A tryptophan lies in one of the strands of this site, with isoleucines and a leucine for company and lysine and arginine side chains nearby. It belongs to the target, the protease inhibitor Inh from Comamonadaceae.

Target sequence: MIAKTRLTMLAACAILSVATSAVAQEQAWTGEQIKAAWVGKKVFGRSATGGLIDFHMRADGTATVATGNLVDSGTWRAIEAGYCATWKKIRAGEERCFKVVNRNGKVLVLNPDGAIGTEILNVVD

The starting minibinder, 64 residues long: QLSEAEEKEIREKIMKILEFEIKIVKKLLEKNSGSAGSEYYKRLEKLLNELQEQLSIAEAESYF

Computed backbone of the complex, before any changes:
């Protein structure tokens, strides 16, 4: 009678091990998802320090942005897991590539080092 | 050549200097508000706009 009770406990441990592995896999948006979500639309965001951001990515690879006392223009391109942007004034024209993730119910633009650049607040036509 | 961390620290210090300069120019504009059509006042307004743009460029470095 005692030998049959021990078998039920082993299954619970395996389930917990699988669950912890799944939590480590935050998914970045694909470049196709970014195009579908943002191209031809006004994208509104907020920086980590509270600055408001308004940018517009066009299908031809051009882009504009307004934030604070800056209006800038540049180019963008989708990549497999993110996008890259080059602005005339920002970063003195140096290209930087970003990831876009869903995290805790928010859409975040991440720098290469993982630091939050922008939270996306709204996307409108 | 500076590391990425050293470049970030320098940029942050430059932003604080710009914030201070903006505060000074705003006080000068207030002080000279009775002369708002003057050449000196117009030069202060142009300087303020340039400083504010430079601050925004520096702030936006990591946004997108």
């Amino acid at each position: 009678m005692i030998a049959k009770t021990r078998l039920t406990m082993l299954a619970a441990c395996a389930i917990l091990s699988v669950a912890t592995s799944a939590v480590a896999q935050e998914q970045a948006w694909t470049g196709e998802q970014i195009k579908a979500a943002w191209v031809g639309k006004k994208v509104f965001g907020r920086s980590a320090t509270g600055g408001l951001i308004d940018f517009h990515m066009r299908a031809d690879g051009t882009a504009t942005v307004a934030t604070g006392n800056l209006v800038d223009s540049g180019t963008w391109r989708a990549i497999e897991a993110g996008y890259c942007a080059t602005w005339k004034k920002i970063r003195a024209g140096e290209e930087r590539c970003f990831k876009v993730v869903n995290r805790n119910g928010k859409v975040l633009v991440l720098n290469p080092d993982g630091a939050i650049g922008t939270e996306i607040l709204n996307v409108v036509d | 050549q500076l590391s990425e961390a050293e470049e970030k620290e320098i940029r942050e210090k430059i932003m604080k200097i710009l914030e201070f300069e903006i505060k000074i120019v705003k006080k000068l504009l207030e002080k000279n508000s009775g002369s708002a059509g003057s050449e000196y006042y117009k030069r202060l307004e142009k300087l303020l706009n340039e400083l504010q743009e430079q601050l925004s460029i520096a702030e936006a470095e990591s946004y997108f």

The binder engages through its second helix and short tail. Its Gln52, Ser56 and Ile57 lie along target Asn69 and Leu70, while its Glu53 and Glu61 form salt bridges with target Lys89 and Arg96. In the tail, Tyr63 rests on target Ser47 and Ile53, and Phe64 reaches the tryptophan, Trp87.

All structures and outcomes here are computed, not measured, with each effect drawn from comparing predicted interfaces. Every design makes replacements in the best binder so far, the parent, and is judged against it.

The first design has threonine in place of Gln52, tyrosine in place of Glu61 and leucine in place of Ser62, and is computed to be strongly unfavorable. No reliable pose emerges. Tyrosine cannot reproduce the salt bridge from Glu61 to target Arg96, which may be part of the cost.

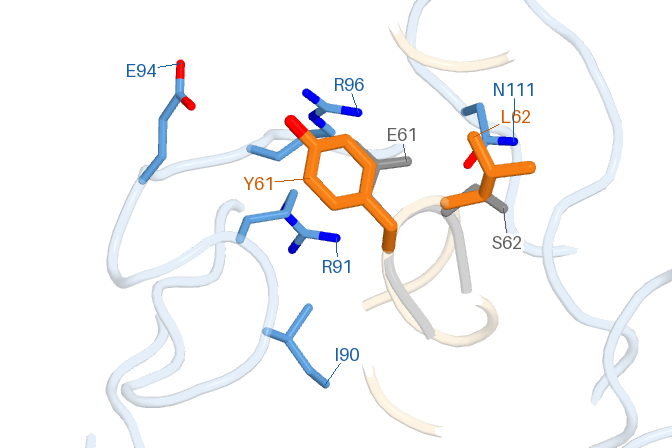
Tyrosine in place of Glu61 and leucine in place of Ser62 near target Arg91, Arg96 and Asn111, with old side chains gray, new ones orange and target residues blue. Dashes in these pictures mark polar contacts in a single prediction; a bond that most other predictions lack is treated as absent in the text.

Glutamine in place of Glu53, lysine in place of Glu61 and alanine in place of Ser62 are together computed to be very unfavorable. The binder's placement becomes uncertain. Both acids that paired with target Lys89 and Arg96 are gone, and a lysine presumably suits that basic surface poorly.

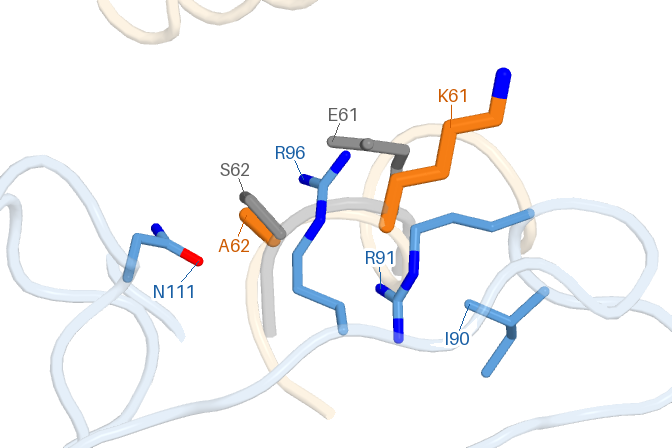
Lysine in place of Glu61 and alanine in place of Ser62, with target Arg91, Arg96 and Asn111.

With glutamate in place of Gln52, glutamine in place of Glu53 and threonine in place of Ser62, the result is computed to be highly unfavorable. Thr62 keeps the backbone hydrogen bond to target Asn111, but positions 52 and 53 now only graze the target. The salt bridge to target Lys89 disappears and binder Ser56 lets go of target Asn69, suggesting that this stretch of helix loosens.

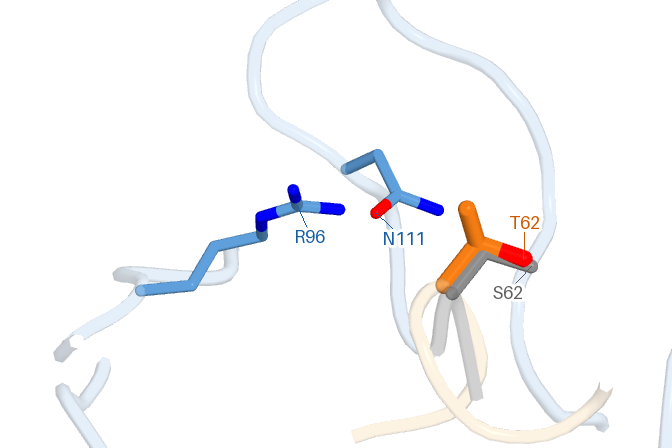
Threonine in place of Ser62, beside target Arg96 and Asn111.

Next come leucine in place of Ala60, leucine in place of Glu61 and tyrosine in place of Phe64, computed to be strongly unfavorable. There is no dependable pose to inspect. In the parent, Ala60 sits against target Ile90 and Phe64 among target Ile53, Val65, Trp87 and Ile90, so extra bulk or a hydroxyl may be hard to accommodate.

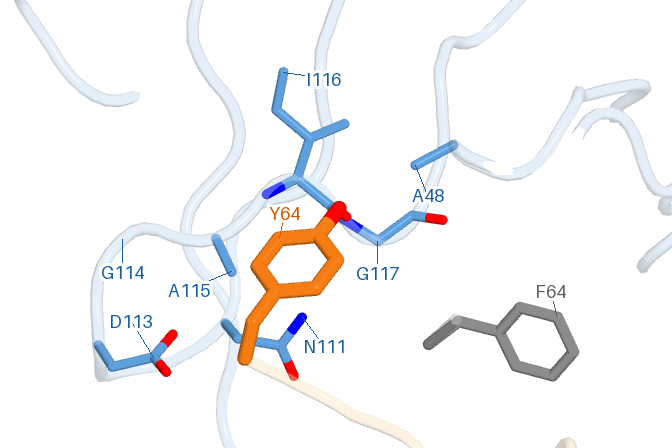
Tyrosine in place of Phe64, laid onto the parent's pose, with target Asn111, Asp113 and Ile116.

Leucine in place of Glu4, arginine in place of Lys23 and alanine in place of Phe64 are computed to be favorable. Leu4 settles on target Pro112 and Asp113, where the glutamate had no lasting contact, while Arg23 stays out of the interface. Ala64 gives up the ring's packing but retains the backbone hydrogen bonds to target Trp87 and Arg91. Binder Glu7 takes over the salt bridge to target Arg96 from Glu61, despite approaching target Glu94, and binder Glu59 bonds to target Thr49. Bringing the first helix into contact plausibly helps, although no single replacement can claim the gain. All three carry forward into the new parent.

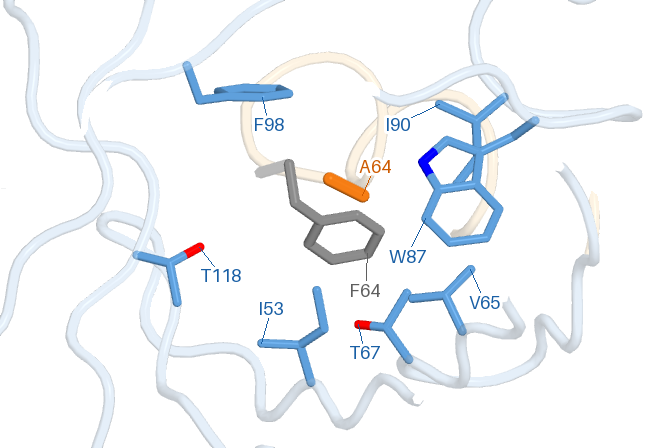
Alanine in place of Phe64, among target Ile53, Val65, Trp87 and Ile90.

A design with threonine in place of Gln52, valine in place of Glu53 and asparagine in place of Tyr63 is computed to be very unfavorable. Thr52 gains a hydrogen bond to target Asn69, but valine cannot pair with target Lys89. Asn63 also loses the tyrosine's packing on target Ile53 and Thr67 and its hydrogen bond to the latter, probably for lack of reach.

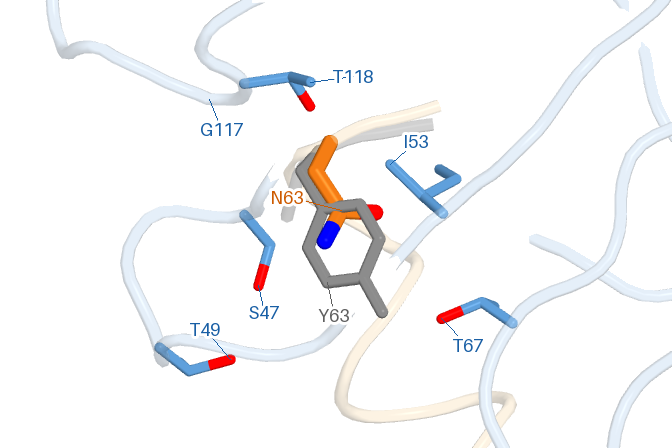
Asparagine in place of Tyr63, with target Ser47, Ile53, Thr67 and Gly117.

Putting tryptophan in place of Glu61, serine in place of Tyr63 and lysine in place of Ala64 is computed to be highly unfavorable. The complex has no convincing arrangement. Likely liabilities include the loss of the ring that covered target Ser47, Ile53, Thr67 and Gly117, and a new positive charge near target Arg91.

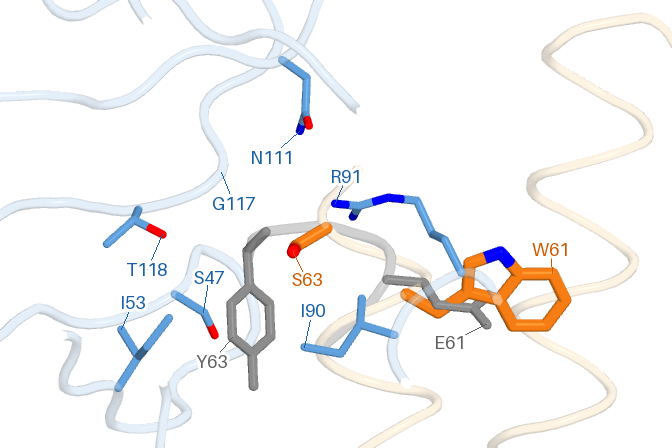
Serine in place of Tyr63 and tryptophan in place of Glu61, laid onto the parent's pose, with target Ser47, Ile53 and Arg91.

Tyrosine in place of Ser56, with glutamine in place of both Ala60 and Glu61, is computed to be strongly unfavorable. The pose is uncertain here too. The parent's small Ser56 and Ala60 fit against target Asn69, Leu70 and Ile90, and larger side chains could hold the helix away.

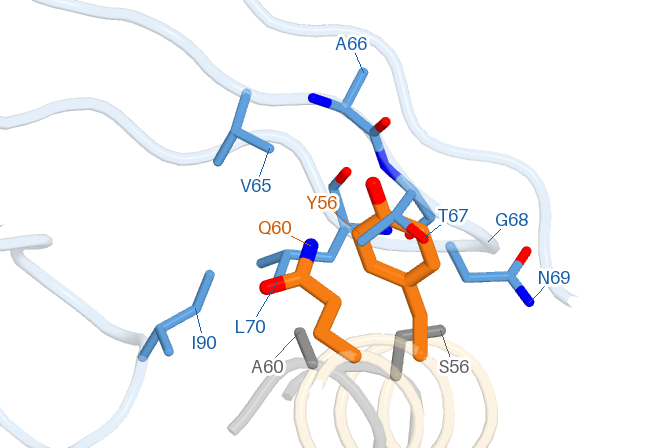
Tyrosine in place of Ser56 and glutamine in place of Ala60, laid onto the parent's pose, with target Asn69, Leu70 and Ile90.

For methionine in place of Glu53, leucine in place of Ser56 and valine in place of Ala64, the effect is computed to be very unfavorable. All three find something to lean on: Met53 on target Asn69 and Leu70, Leu56 on the same leucine, and Val64 on target Phe55 and Trp87. But the salt bridge to target Lys89 and the serine's hydrogen bond to the backbone of target Asn69 are lost. Greasy contact apparently does not repay those polar interactions.

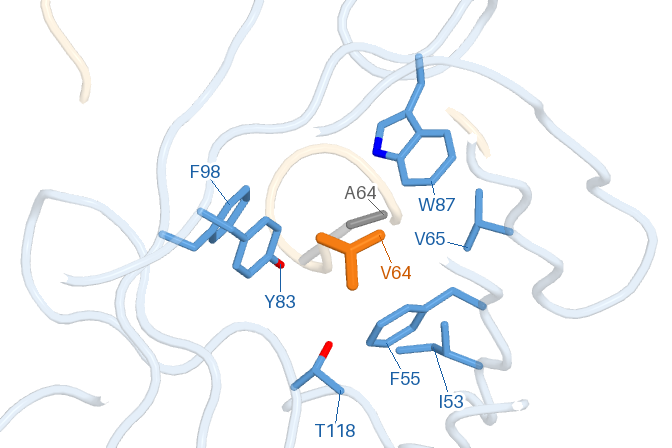
Valine in place of Ala64, with target Ile53, Phe55 and Trp87.

The combination of glutamine in place of Leu4, aspartate in place of Glu61 and phenylalanine in place of Tyr63 is computed to be unfavorable. Gln4 leaves target Pro112 and Asp113, and target Arg96 pairs with Asp61 instead of binder Glu7. Phe63 preserves the ring's packing but has no hydroxyl for target Thr67. Either that missing bond or the disengaged first helix could account for the decline.

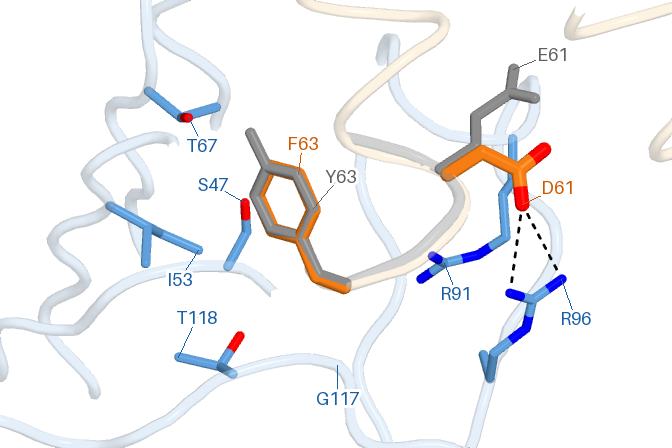
Phenylalanine in place of Tyr63 and aspartate in place of Glu61, with target Ile53, Thr67, Arg91 and Arg96.

Tyrosine in place of Ser56, phenylalanine in place of Ile57 and leucine in place of Glu61 make a design computed to be highly unfavorable. It cannot be placed with confidence. Two aromatic rings may crowd the surface at target Asn69, Leu70 and Lys89, where serine and isoleucine had fitted.

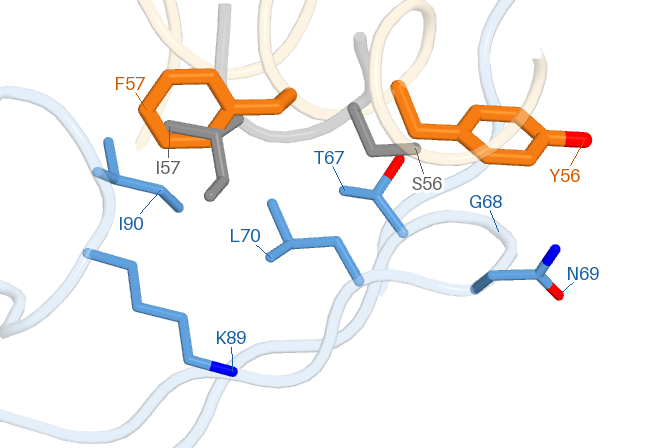
Tyrosine in place of Ser56 and phenylalanine in place of Ile57, with target Asn69, Leu70 and Lys89.

With lysine in place of Arg23, arginine in place of Lys42 and glycine in place of Ala64, the change is computed to be unfavorable. Of these, only position 64 touches the target. Its backbone still bonds to target Trp87 but trades target Arg91 for Thr118, while binder Leu4 and Glu7 lose target Pro112 and Arg96. A more flexible tail may alter how the whole binder sits.

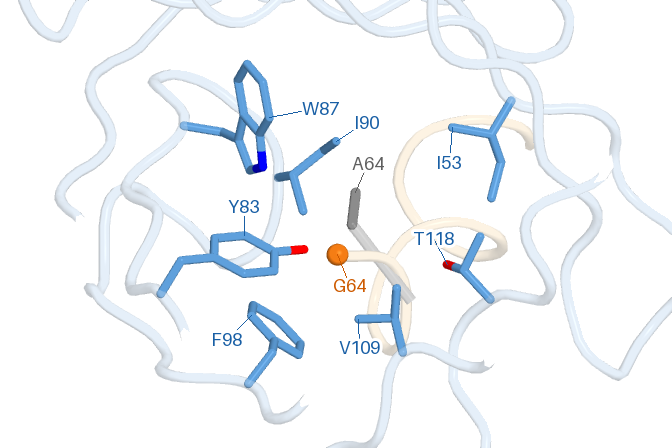
Glycine in place of Ala64, with target Trp87, Ile90 and Thr118.

Arginine in place of Gln1, plus glutamine in place of both Glu61 and Tyr63, is computed to be strongly unfavorable. Arg1 finds no steady partner, and Gln61 adds hydrogen bonds while giving up its charge. Gln63 still lies on target Ser47 and Ile53 but loses target Thr67, Gly117 and Thr118. The missing ring and the missing acid are both plausible causes.

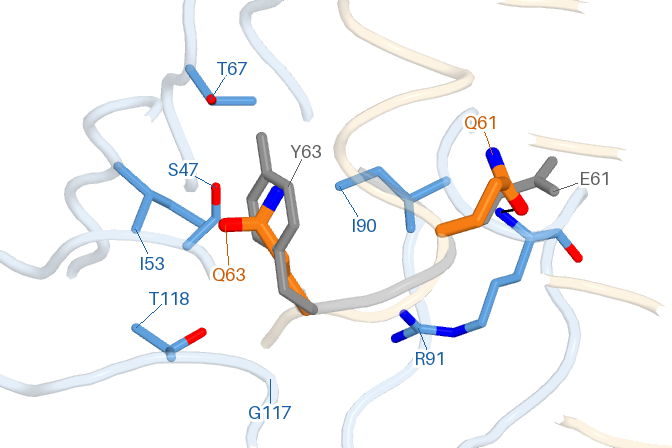
Glutamine in place of Tyr63 and of Glu61, with target Ser47, Ile53, Thr67 and Arg91.

Another design carries leucine in place of Ser56, aspartate in place of Glu61 and asparagine in place of Ser62, and is computed to be very unfavorable. Leu56 keeps target Leu70 but loses target Asn69, while Asn62 maintains the backbone bond to target Asn111. Asp61 again pairs with target Arg96 as binder Glu7 loses it and Leu4 disengages, which looks like a poor exchange.

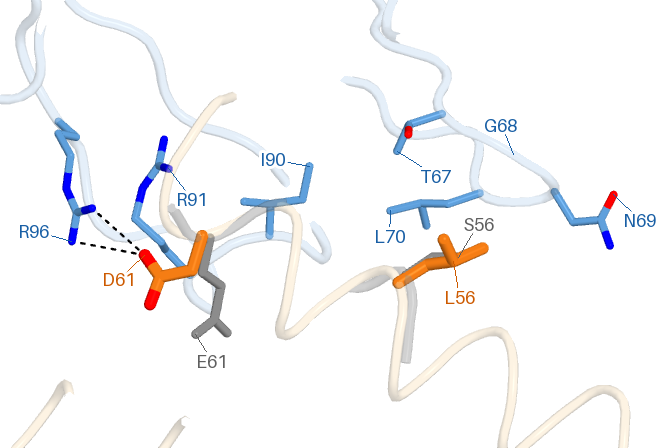
Leucine in place of Ser56 and aspartate in place of Glu61, with target Asn69, Leu70, Arg91 and Arg96.

Arginine in place of both Glu19 and Leu47, with glycine in place of Ser62, is computed to be favorable. Neither arginine makes steady contact, and Gly62 has the same backbone bond to target Asn111 as serine. Next door, binder Glu61 gains packing on target Ile90 and a hydrogen bond to the backbone of target Arg91, though binder Glu59 loses target Thr49. Glycine may let the end of the helix settle more closely, but an indirect contribution from the arginines cannot be excluded. This design becomes the parent.

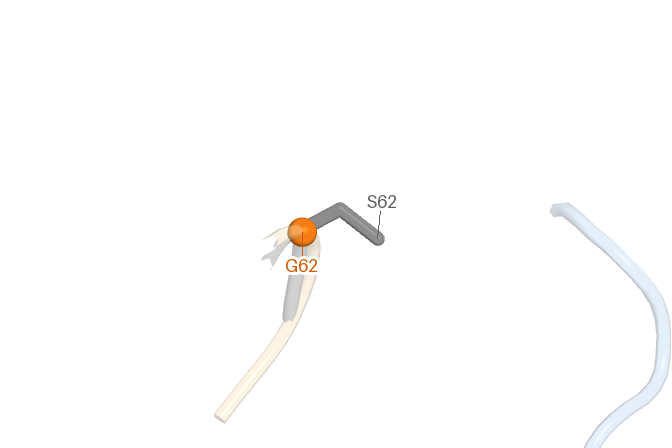
Glycine in place of Ser62 on the binder.

Introducing glutamine in place of Glu12, methionine in place of Glu21 and aspartate in place of Gly62 is computed to be unfavorable. The first two lie outside the interface. Asp62 forms a salt bridge with target Arg96, but binder Glu7 loses that partner and Leu4 comes off target Pro112 and Asp113. The new acid may compete with the first helix for the arginine.

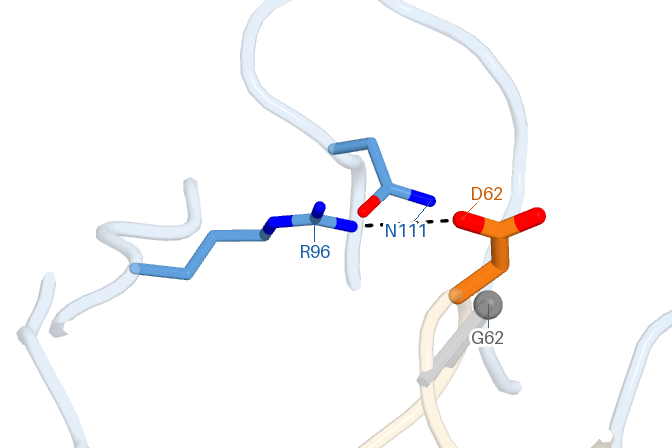
Aspartate in place of Gly62, beside target Arg96 and Asn111.

Alanine in place of Leu4, arginine in place of Glu53 and valine in place of Ile57 are computed to be highly unfavorable. Ala4 no longer reaches target Pro112 and Asp113. Target Lys89 loses two partners, since Arg53 cannot pair with a like charge and the shorter Val57 touches only target Leu70. Each loss could contribute.

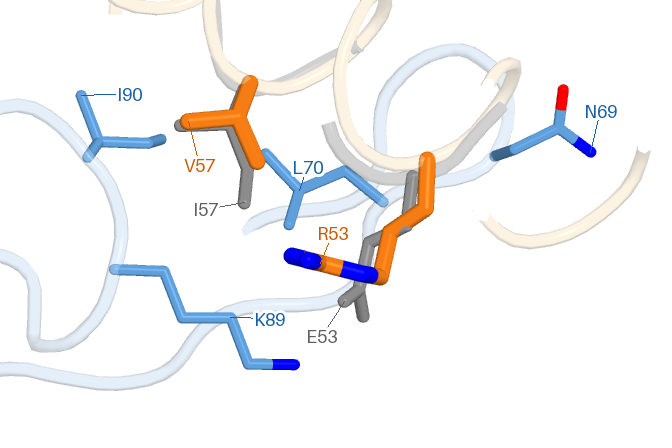
Valine in place of Ile57 and arginine in place of Glu53, with target Asn69, Leu70 and Lys89.

With glutamate in place of Leu4, lysine in place of Arg19 and phenylalanine in place of Ala64, the outcome is computed to be strongly unfavorable. Glu4 brings a negative charge close to target Asp113, and Lys19 remains clear of the target. Phe64 packs extensively around target Trp87, yet binder Glu61 loses its packing on target Ile90 and its bond to the backbone of target Arg91, and binder Tyr63 its bond to target Thr67. Repulsion at position 4 and a ring that unsettles its neighbors are both candidates, and this design does not separate them.

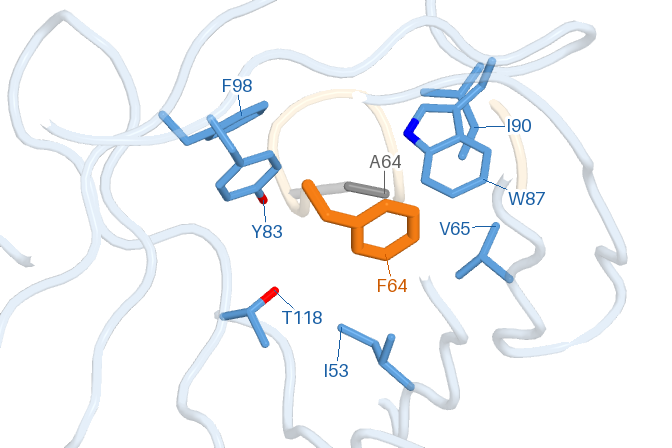
Phenylalanine in place of Ala64, among target Ile53, Val65, Trp87 and Ile90.

The set of isoleucine in place of Glu7, methionine in place of Glu53 and arginine in place of Tyr63 is computed to be very unfavorable. No trustworthy pose results, perhaps because the acids serving target Arg96 and Lys89 vanish along with the tail's aromatic ring.

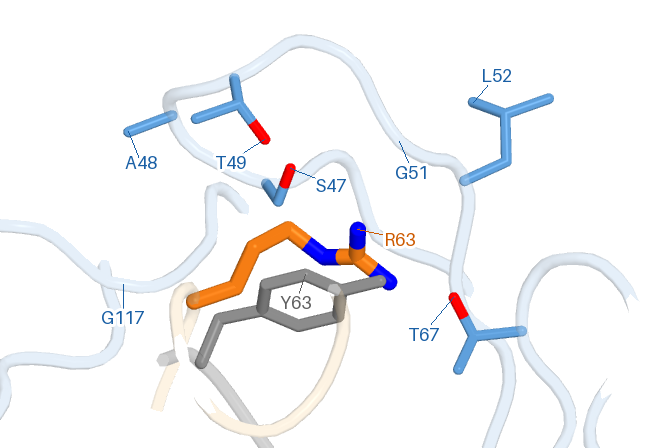
Arginine in place of Tyr63, laid onto the parent's pose, with target Ser47, Thr49 and Thr67.

The best design overall is therefore the parent carrying Leu4, Arg19, Arg23, Arg47, Gly62 and Ala64. Relative to the start it is computed to be strongly favorable, and its interface is predicted with confidence.

Final sequence: QLSLAEEKEIREKIMKILRFEIRIVKKLLEKNSGSAGSEYYKRLEKRLNELQEQLSIAEAEGYA

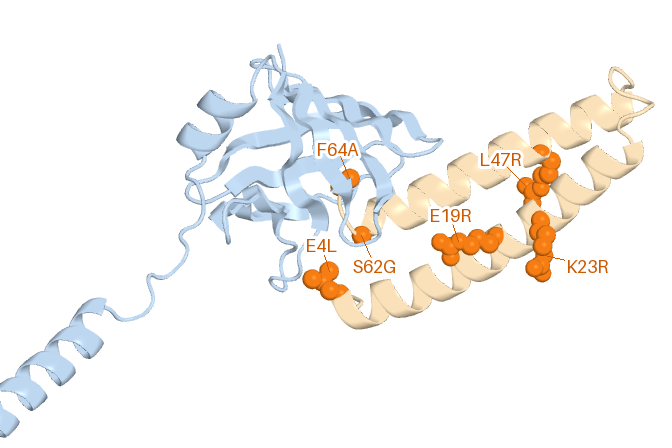
The whole final complex, with the target pale blue, the binder pale orange and side chains that differ from the start as orange spheres.

Because replacements always come in groups, the preferences of individual positions are inferences. The predictions favor a binder that meets the target's basic residues with glutamates: Glu53 at Lys89, Glu7 at Arg96, and Glu61 against Arg91, where it packs and hydrogen bonds. Along the second helix they favor a close fit, with Gln52 and a small, hydrogen-bonding Ser56 at target Asn69, Ile57 across target Leu70 and Lys89, and Ala60 on target Ile90. At the chain's end they favor Tyr63, with its ring on target Ile53 and a hydrogen bond to target Thr67, flanked by Gly62 and Ala64, which work through their backbones. On the first helix they favor a sizeable nonpolar residue, Leu4, against target Pro112 and Asp113.

The predictions argue against bulk at binder positions 56 and 60, removing the acid at 53 or 61, losing the ring at 63, and placing an acid beside target Asp113. They also disfavor extra packing or a new salt bridge when it comes at the expense of contacts already in place.